Biochemist: This site on the DUF1330 domain-containing protein from Rhizobium sets a phenylalanine and an isoleucine among acidic and other polar side chains, mostly on helices. How does a nanobody cover the greasy parts while giving their polar neighbours suitable partners?

The target sequence is: MSAYFILEIHPDIKDQAIDDYLACISPDMTFHGGRVRSPGGKVQPVQGNREMNRLVIIEFRTVSIAREWYEEAKQANEGVARYRSLFACPAVIVAGMDG

The starting nanobody is: QVQLQESGGGLVQPGGSLRLSCAASGFTYIEYAMSWVRQAPGEGREWVSFIRIDDGYIYYADSVKGRFTIARDNVKNTLYLLMDSLKSDDTAVYYCAKLVLLSTDDSRTYWGQGTQVTVSS

The predicted pose of the binder on its target:
């Protein structure tokens, strides 16, 4: 069973800050078997009236592993001033299906 | 319950060598990954090296490549970090951490208490 960590990037956040965030979490993420599937790429709206923000999407083997990764990454990094805005962005972990 | 205990730290001169050990006790069925993480005073944590078991991936931080070697002894259930050519920048508390899969929906990361490595200049 797969799981996805999905982070909605506030419009004010610049590309460099997203890149710095991904680099910062990369060893911890890789230890947990995480794989980046979207690094906050450009959004192509296809329907609806809502403004859609860019998404970081990271795939993990299970919800449990994704949760362990998130708690450790947050504990290690949320106090770092340059990443504070990214840890304030809305995020969810969703269960996927076996691929 | 899983308990991790590090040993092998100490005071060493620059250029010296140390071997850190992390012994696990208690209940562990499936180990997903094992690591060494270090933290110097006033600094964030740095992932030094790890082994992922399911695909055999081995990671080394750029700061230690060529000088440190991670190794696992499955018979003794012990993780090692062999440290050569030590520098003052390697001074830190070194922690062992293991990600364990207790079931499909239950995984846990266990941390040791740390062992101090001091490289005097």

Structural biologist: We can compare variants, each against the baseline, meaning the best design so far. All structures and changes in binding here are computed, with no measurement to confirm them. Numbering runs sequentially along each chain, not by an antibody scheme, and swaps are always in the binder.

Biochemist: The first trial swaps D to W at position 54, A to T at position 97 and S to A at position 107. Is that enhancing, neutral or detrimental for affinity?

Structural biologist: Enhancing, by prediction, so all three enter the baseline. In CDR2, W54 packs against target R61, which the aspartate only grazed. In CDR3, A107 gives up serine's hydrogen bonds to target S64 but still rests against target S64 and I65. Position 97 stays at the fringe of target F31. Added nonpolar surface may help, though no single swap can take the credit.

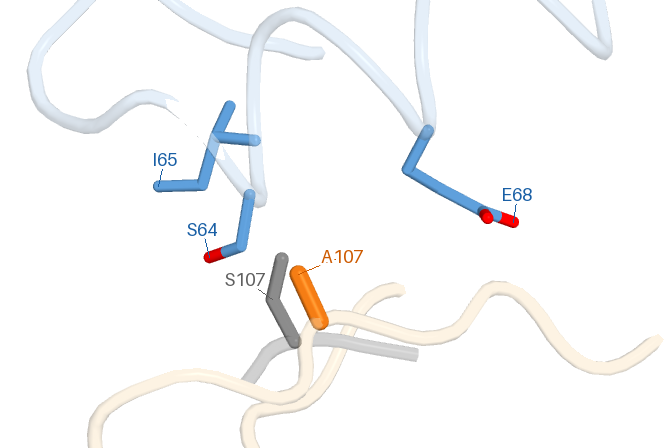
S to A at position 107 beside target S64, I65 and E68, with the old side chain gray, the new one orange and target residues blue. These views use one predicted model apiece and draw its polar contacts as dashes; some don't hold up in repeat predictions, and the text doesn't count them.

Biochemist: Does Y to L at position 32, with T to I at position 104, raise, lower or preserve binding?

Structural biologist: It raises predicted binding, and both swaps are carried forward. In CDR1, L32 lies against target I65 as the tyrosine did, while position 104 still hardly reaches target S64. Binder W54 gains packing on target G33, so the benefit may be indirect.

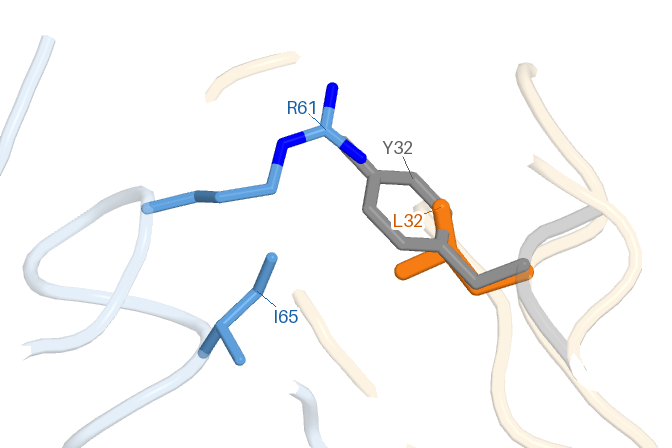
Y to L at position 32, near target R61 and I65.

Biochemist: Take R to L at position 52, L to R at position 99 and A to E at position 107. Is that expected to enhance or reduce affinity?

Structural biologist: Expected to reduce it greatly, with no reliable bound arrangement. In the baseline, binder R52 hydrogen-bonds to the target T30 backbone, L99 sits against target F31 and H32, and A107 meets target S64 and I65. Removing a donor while putting charges at two packed positions could explain it.

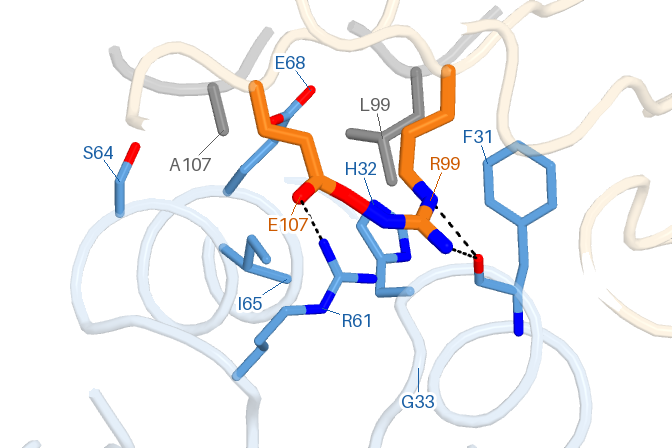
L to R at position 99 and A to E at position 107, with target F31, H32, S64 and I65.

Biochemist: Are M to E at position 34, W to E at position 54 and D to E at position 106 likely to strengthen binding?

Structural biologist: No, they probably weaken it. E54 forms a salt bridge with target R61 in place of tryptophan's packing on target G33. Positions 34 and 106 remain marginal contacts. Binder F50 gains packing on target P27, and binder D105 a backbone hydrogen bond to target S64, without rescuing the design. A salt bridge competes with water and may not repay the lost ring.

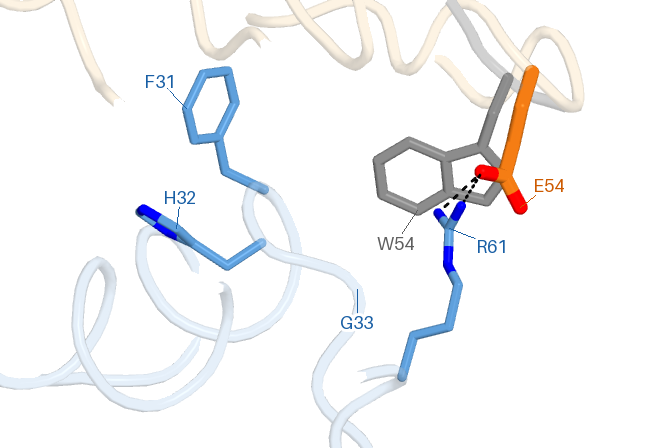
W to E at position 54, near target G33 and R61.

Biochemist: Is binding better after W to E at position 54 with A to S at position 107, or not?

Structural biologist: Not. It's predicted to be far worse. E54 again pairs with target R61. S107 hydrogen-bonds to target S64 but loses alanine's packing on target I65, and binder T109 stops packing on target E68. The steeper fall than in the previous trial suggests a cost from serine, although the accompanying swaps differ.

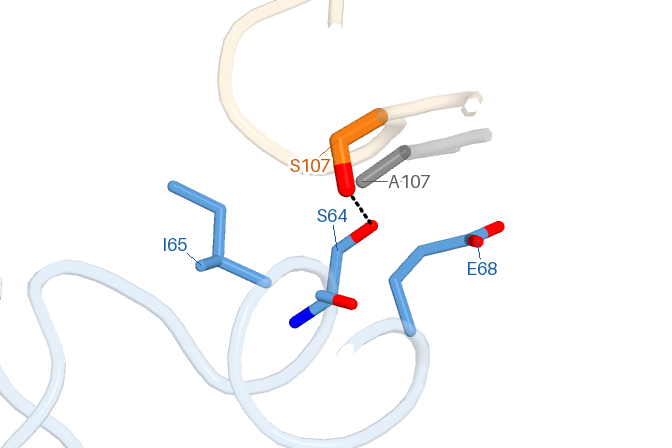
A to S at position 107, with target S64, I65 and E68.

Biochemist: How would you classify L to R at position 99 with D to N at position 105: enhancing, neutral or detrimental?

Structural biologist: Severely detrimental in the prediction, which cannot place the binder with confidence. D105 only skims target S64, whereas L99 packs against target F31 and H32. I suspect the arginine, since burying its charge would mean stripping away water.

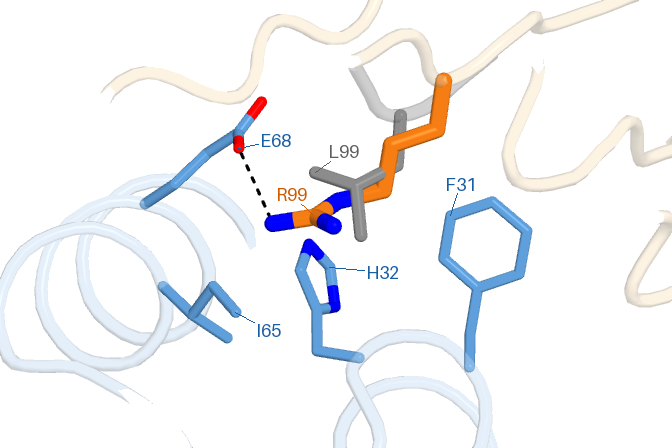
L to R at position 99, with target F31, H32, I65 and E68.

Biochemist: Should Y to S at position 57 with A to F at position 107 enhance affinity or reduce it?

Structural biologist: It's expected to reduce it sharply. Y57 leans on target T30, while serine finds no lasting contact. F107 keeps the packing on target S64 and I65, and both it and binder D105 gain backbone hydrogen bonds to that serine. However, binder L32 loses target I65. The new ring may displace it, but the missing tyrosine could matter as much.

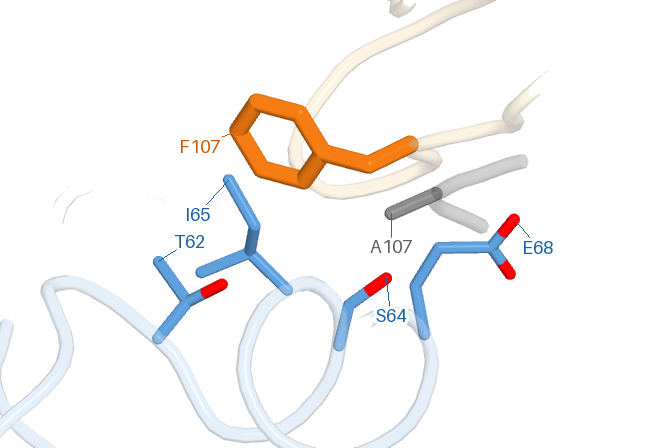
A to F at position 107, among target T62, S64, I65 and E68.

Biochemist: Is A to F at position 33 with L to S at position 99 likely to strengthen binding?

Structural biologist: No, it probably weakens it greatly, and no convincing complex emerges. Binder A33 and L99 both touch target F31. A ring may crowd that residue from one side while serine leaves a polar gap on another.

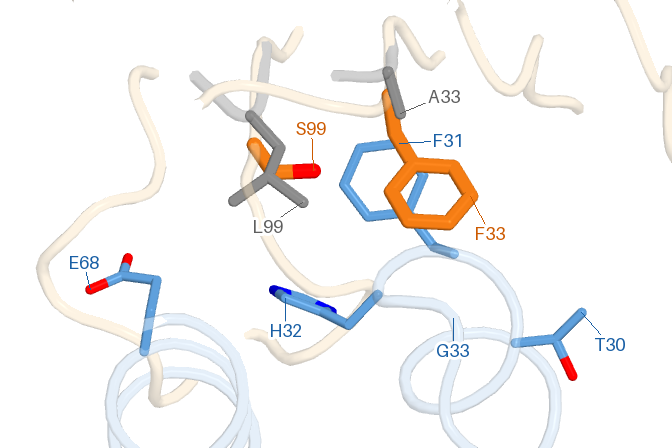
L to S at position 99 and A to F at position 33, laid onto the earlier design's pose near target F31 and H32.

Biochemist: After F to W at position 50 and T to L at position 97, is binding better?

Structural biologist: No, it's modelled as worse. W50 covers target T30 and F31 just as phenylalanine did, and L97 now packs on target F31, which threonine scarcely reached. The contacts don't explain the decline.

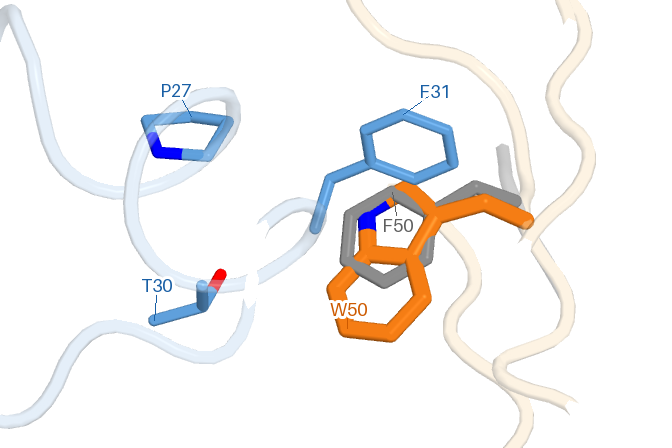
F to W at position 50, beside target P27, T30 and F31.

Biochemist: Do L to M at position 32 and R to K at position 52 raise, lower or preserve binding?

Structural biologist: They lower predicted binding a great deal. K52 keeps the charge but loses arginine's hydrogen bond to the target T30 backbone and its packing on target F31. M32 only brushes target R61 and I65, where leucine packed on the latter, and binder W54 leaves target G33. Both swaps look conservative, so shape and reach seem to matter here.

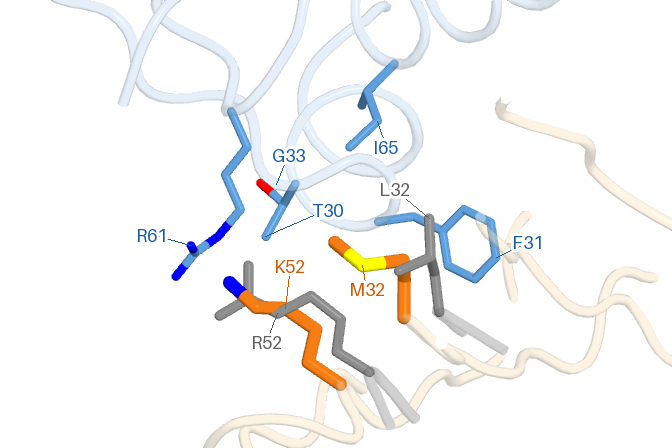
R to K at position 52 and L to M at position 32, with target T30, F31, R61 and I65.

Biochemist: Consider D to N at position 106 and T to N at position 109. Enhancing, neutral or detrimental?

Structural biologist: Strongly enhancing, as computed, and both join the baseline. N109 keeps the backbone hydrogen bond to target E68 and the packing on target E68 and E72. Its side-chain hydrogen bond goes to E72 instead of E68, and it also reaches target F31. In the binder framework, W111 gains packing on target E72 while W47 loses target F31. N106 remains peripheral to target S64, though shedding a negative charge near an acidic surface may help too.

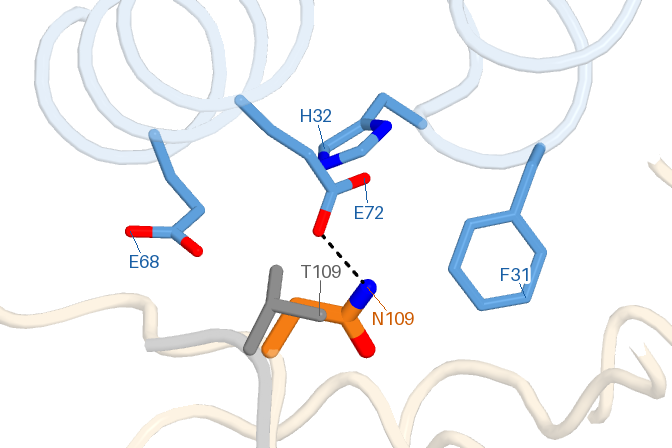
T to N at position 109, with target F31, H32, E68 and E72.

Biochemist: Would you expect A to W at position 33 and L to F at position 99 to enhance or reduce affinity?

Structural biologist: I expect a large reduction, as the model finds no dependable binding mode. Both swaps stay hydrophobic, but the space that alanine and leucine occupy around target F31 may be too tight for these rings.

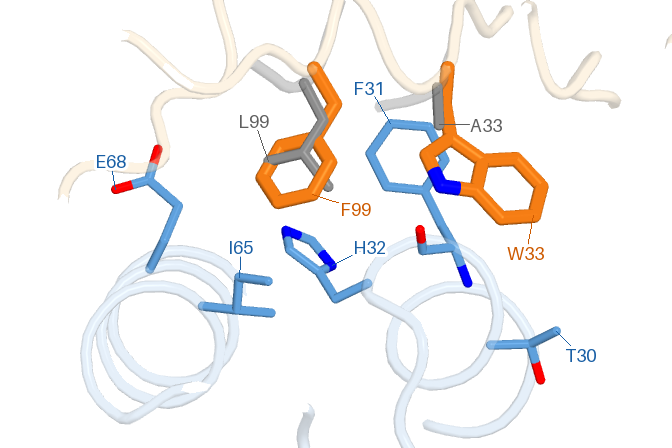
L to F at position 99 and A to W at position 33, near target T30, F31 and H32.

Biochemist: Is T to A at position 97 with N to T at position 109 likely to strengthen binding?

Structural biologist: No, it's predicted to be much weaker. T109 hydrogen-bonds to target H32 and E68, but lacks asparagine's bond to target E72 and packing on target F31. Binder W47 regains that phenylalanine, while binder R45 and W111 lose packing on target A76 and E72, respectively. Position 97 makes little contact either way, which points toward 109 without isolating it.

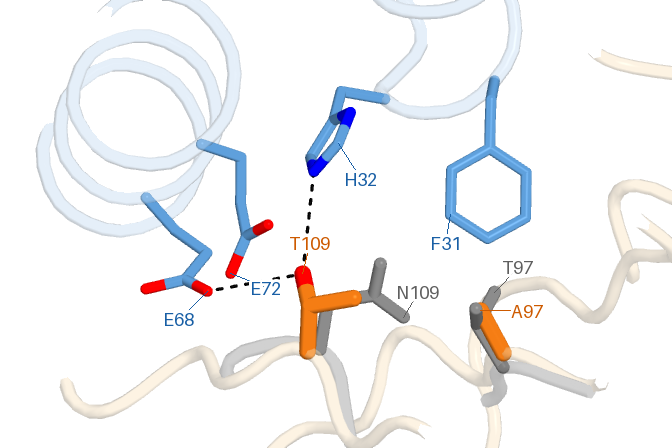
N to T at position 109 and T to A at position 97, with target F31, H32, E68 and E72.

Biochemist: Is binding better with M to L at position 34 and A to K at position 107, or not?

Structural biologist: Not. The prediction is far worse and leaves the binder's placement uncertain. M34 hardly meets target F31, but A107 sits directly against target S64 and I65, where a long, charged lysine plausibly fits poorly.

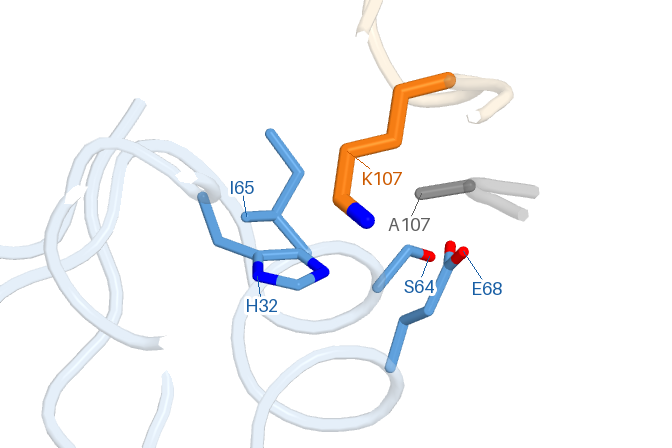
A to K at position 107, near target H32, S64, I65 and E68.

Biochemist: And M to L at position 34 with N to R at position 109: enhancing, neutral or detrimental?

Structural biologist: Highly detrimental, by prediction. R109 makes a salt bridge to target D28 and keeps the backbone bond to target E68, but loses the hydrogen bond to target E72. L34 stays marginal. Binder W47, W54 and A107 gain contacts, while R45 loses target A76 and Y59 loses target P27. Accommodating arginine may shift the whole interface.

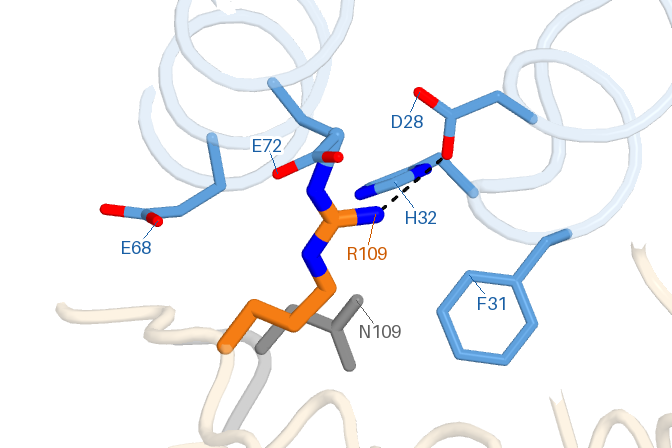
N to R at position 109, with target D28, F31, H32, E68 and E72.

Biochemist: Does M to E at position 34 with W to E at position 54 raise, lower or preserve binding?

Structural biologist: It lowers it in the model. E54 trades packing on target G33 and R61 for a salt bridge to that arginine, and again the design loses ground. E34, like methionine, has little contact with target F31, but this position usually faces a nanobody's core, where charge could carry its own cost.

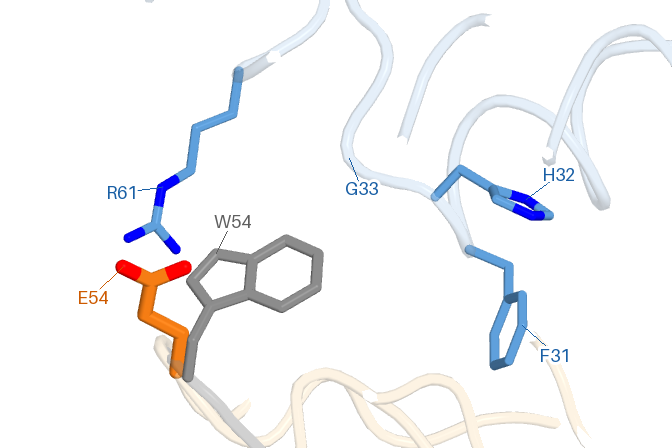
W to E at position 54, alongside target F31, H32, G33 and R61.

Biochemist: Are A to Y at position 33 and S to T at position 35 expected to be enhancing or reducing?

Structural biologist: Expected to be strongly reducing, with no trustworthy docked structure. Both original side chains are small and nestle against target F31, so added bulk probably leaves its ring too little room.

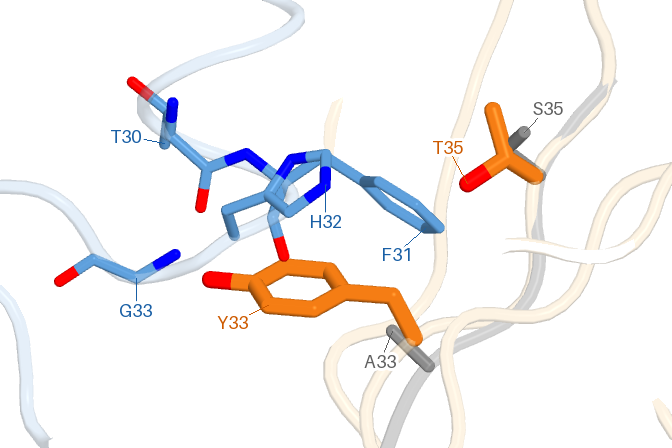
A to Y at position 33 and S to T at position 35, laid onto the earlier design's pose near target F31 and H32.

Biochemist: Are W to G at position 54 and A to S at position 107 likely to tighten binding?

Structural biologist: No, a large loss is predicted. Glycine has no side chain to replace tryptophan's packing on target G33 and R61, and S107 only grazes target S64 and I65. Binder D105 picks up target T62 and binder N106 hydrogen-bonds to target S64, apparently too little compensation.

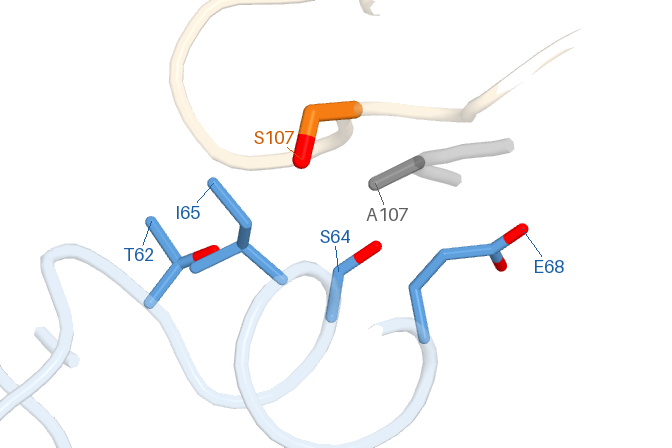
A to S at position 107, near target T62, S64, I65 and E68.

Biochemist: Is binding better after L to R at position 99, I to T at position 104 and N to H at position 106?

Structural biologist: No, it's computed to be far worse, without a credible complex. I104 and N106 lie at the edge of target S64, so the likeliest cause is again replacing leucine with a charged residue against target F31 and H32.

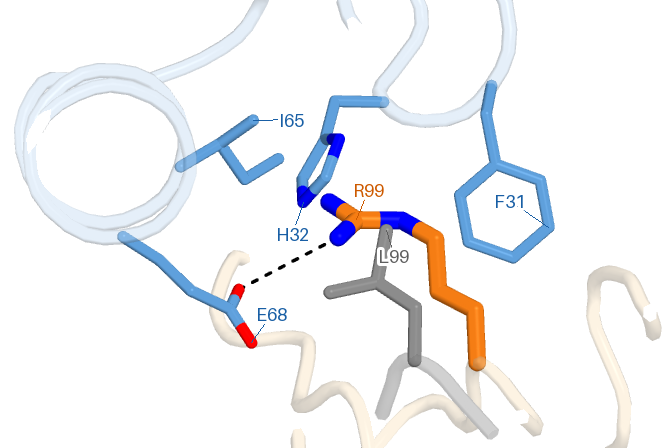
L to R at position 99, beside target F31, H32, I65 and E68.

Biochemist: Which design ranks best overall?

Structural biologist: The baseline carrying L32, W54, T97, I104, N106, A107 and N109. It is predicted to bind far better than the start, with a confidently modelled interface.

Its sequence is: QVQLQESGGGLVQPGGSLRLSCAASGFTYIELAMSWVRQAPGEGREWVSFIRIWDGYIYYADSVKGRFTIARDNVKNTLYLLMDSLKSDDTAVYYCTKLVLLSIDNARNYWGQGTQVTVSS

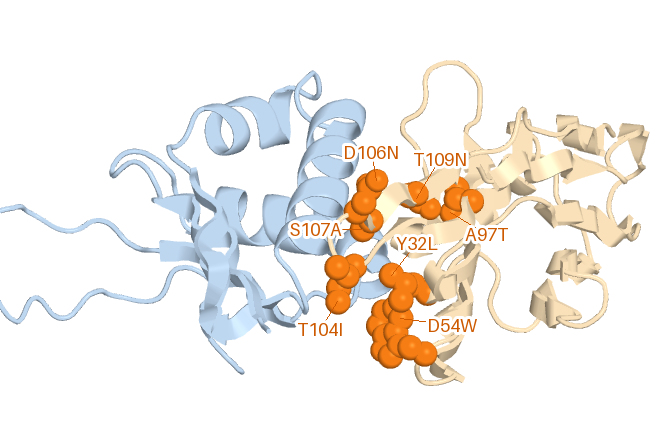
The whole final complex, with the target pale blue, the binder pale orange and side chains that differ from the start as orange spheres.

Biochemist: So what does this target want from a binder?

Structural biologist: The swaps come in groups, so preferences at single positions are inferences. The predictions favor a close fit around target F31, made from small A33 and S35, aromatic F50 and aliphatic L99. They favor leucine at 32 and alanine at 107 against target I65, and tryptophan at 54 across target G33 and R61. Polar recognition comes from R52 to the target T30 backbone and N109 to target E68 and E72, with binder R45, W47, Y59 and W111 extending the interface.

They disfavor aromatic bulk at 33, a charge, ring or small polar group at 99, and the larger or more polar replacements tried at 107. They also caution against giving up close packing merely to gain a salt bridge or hydrogen bond.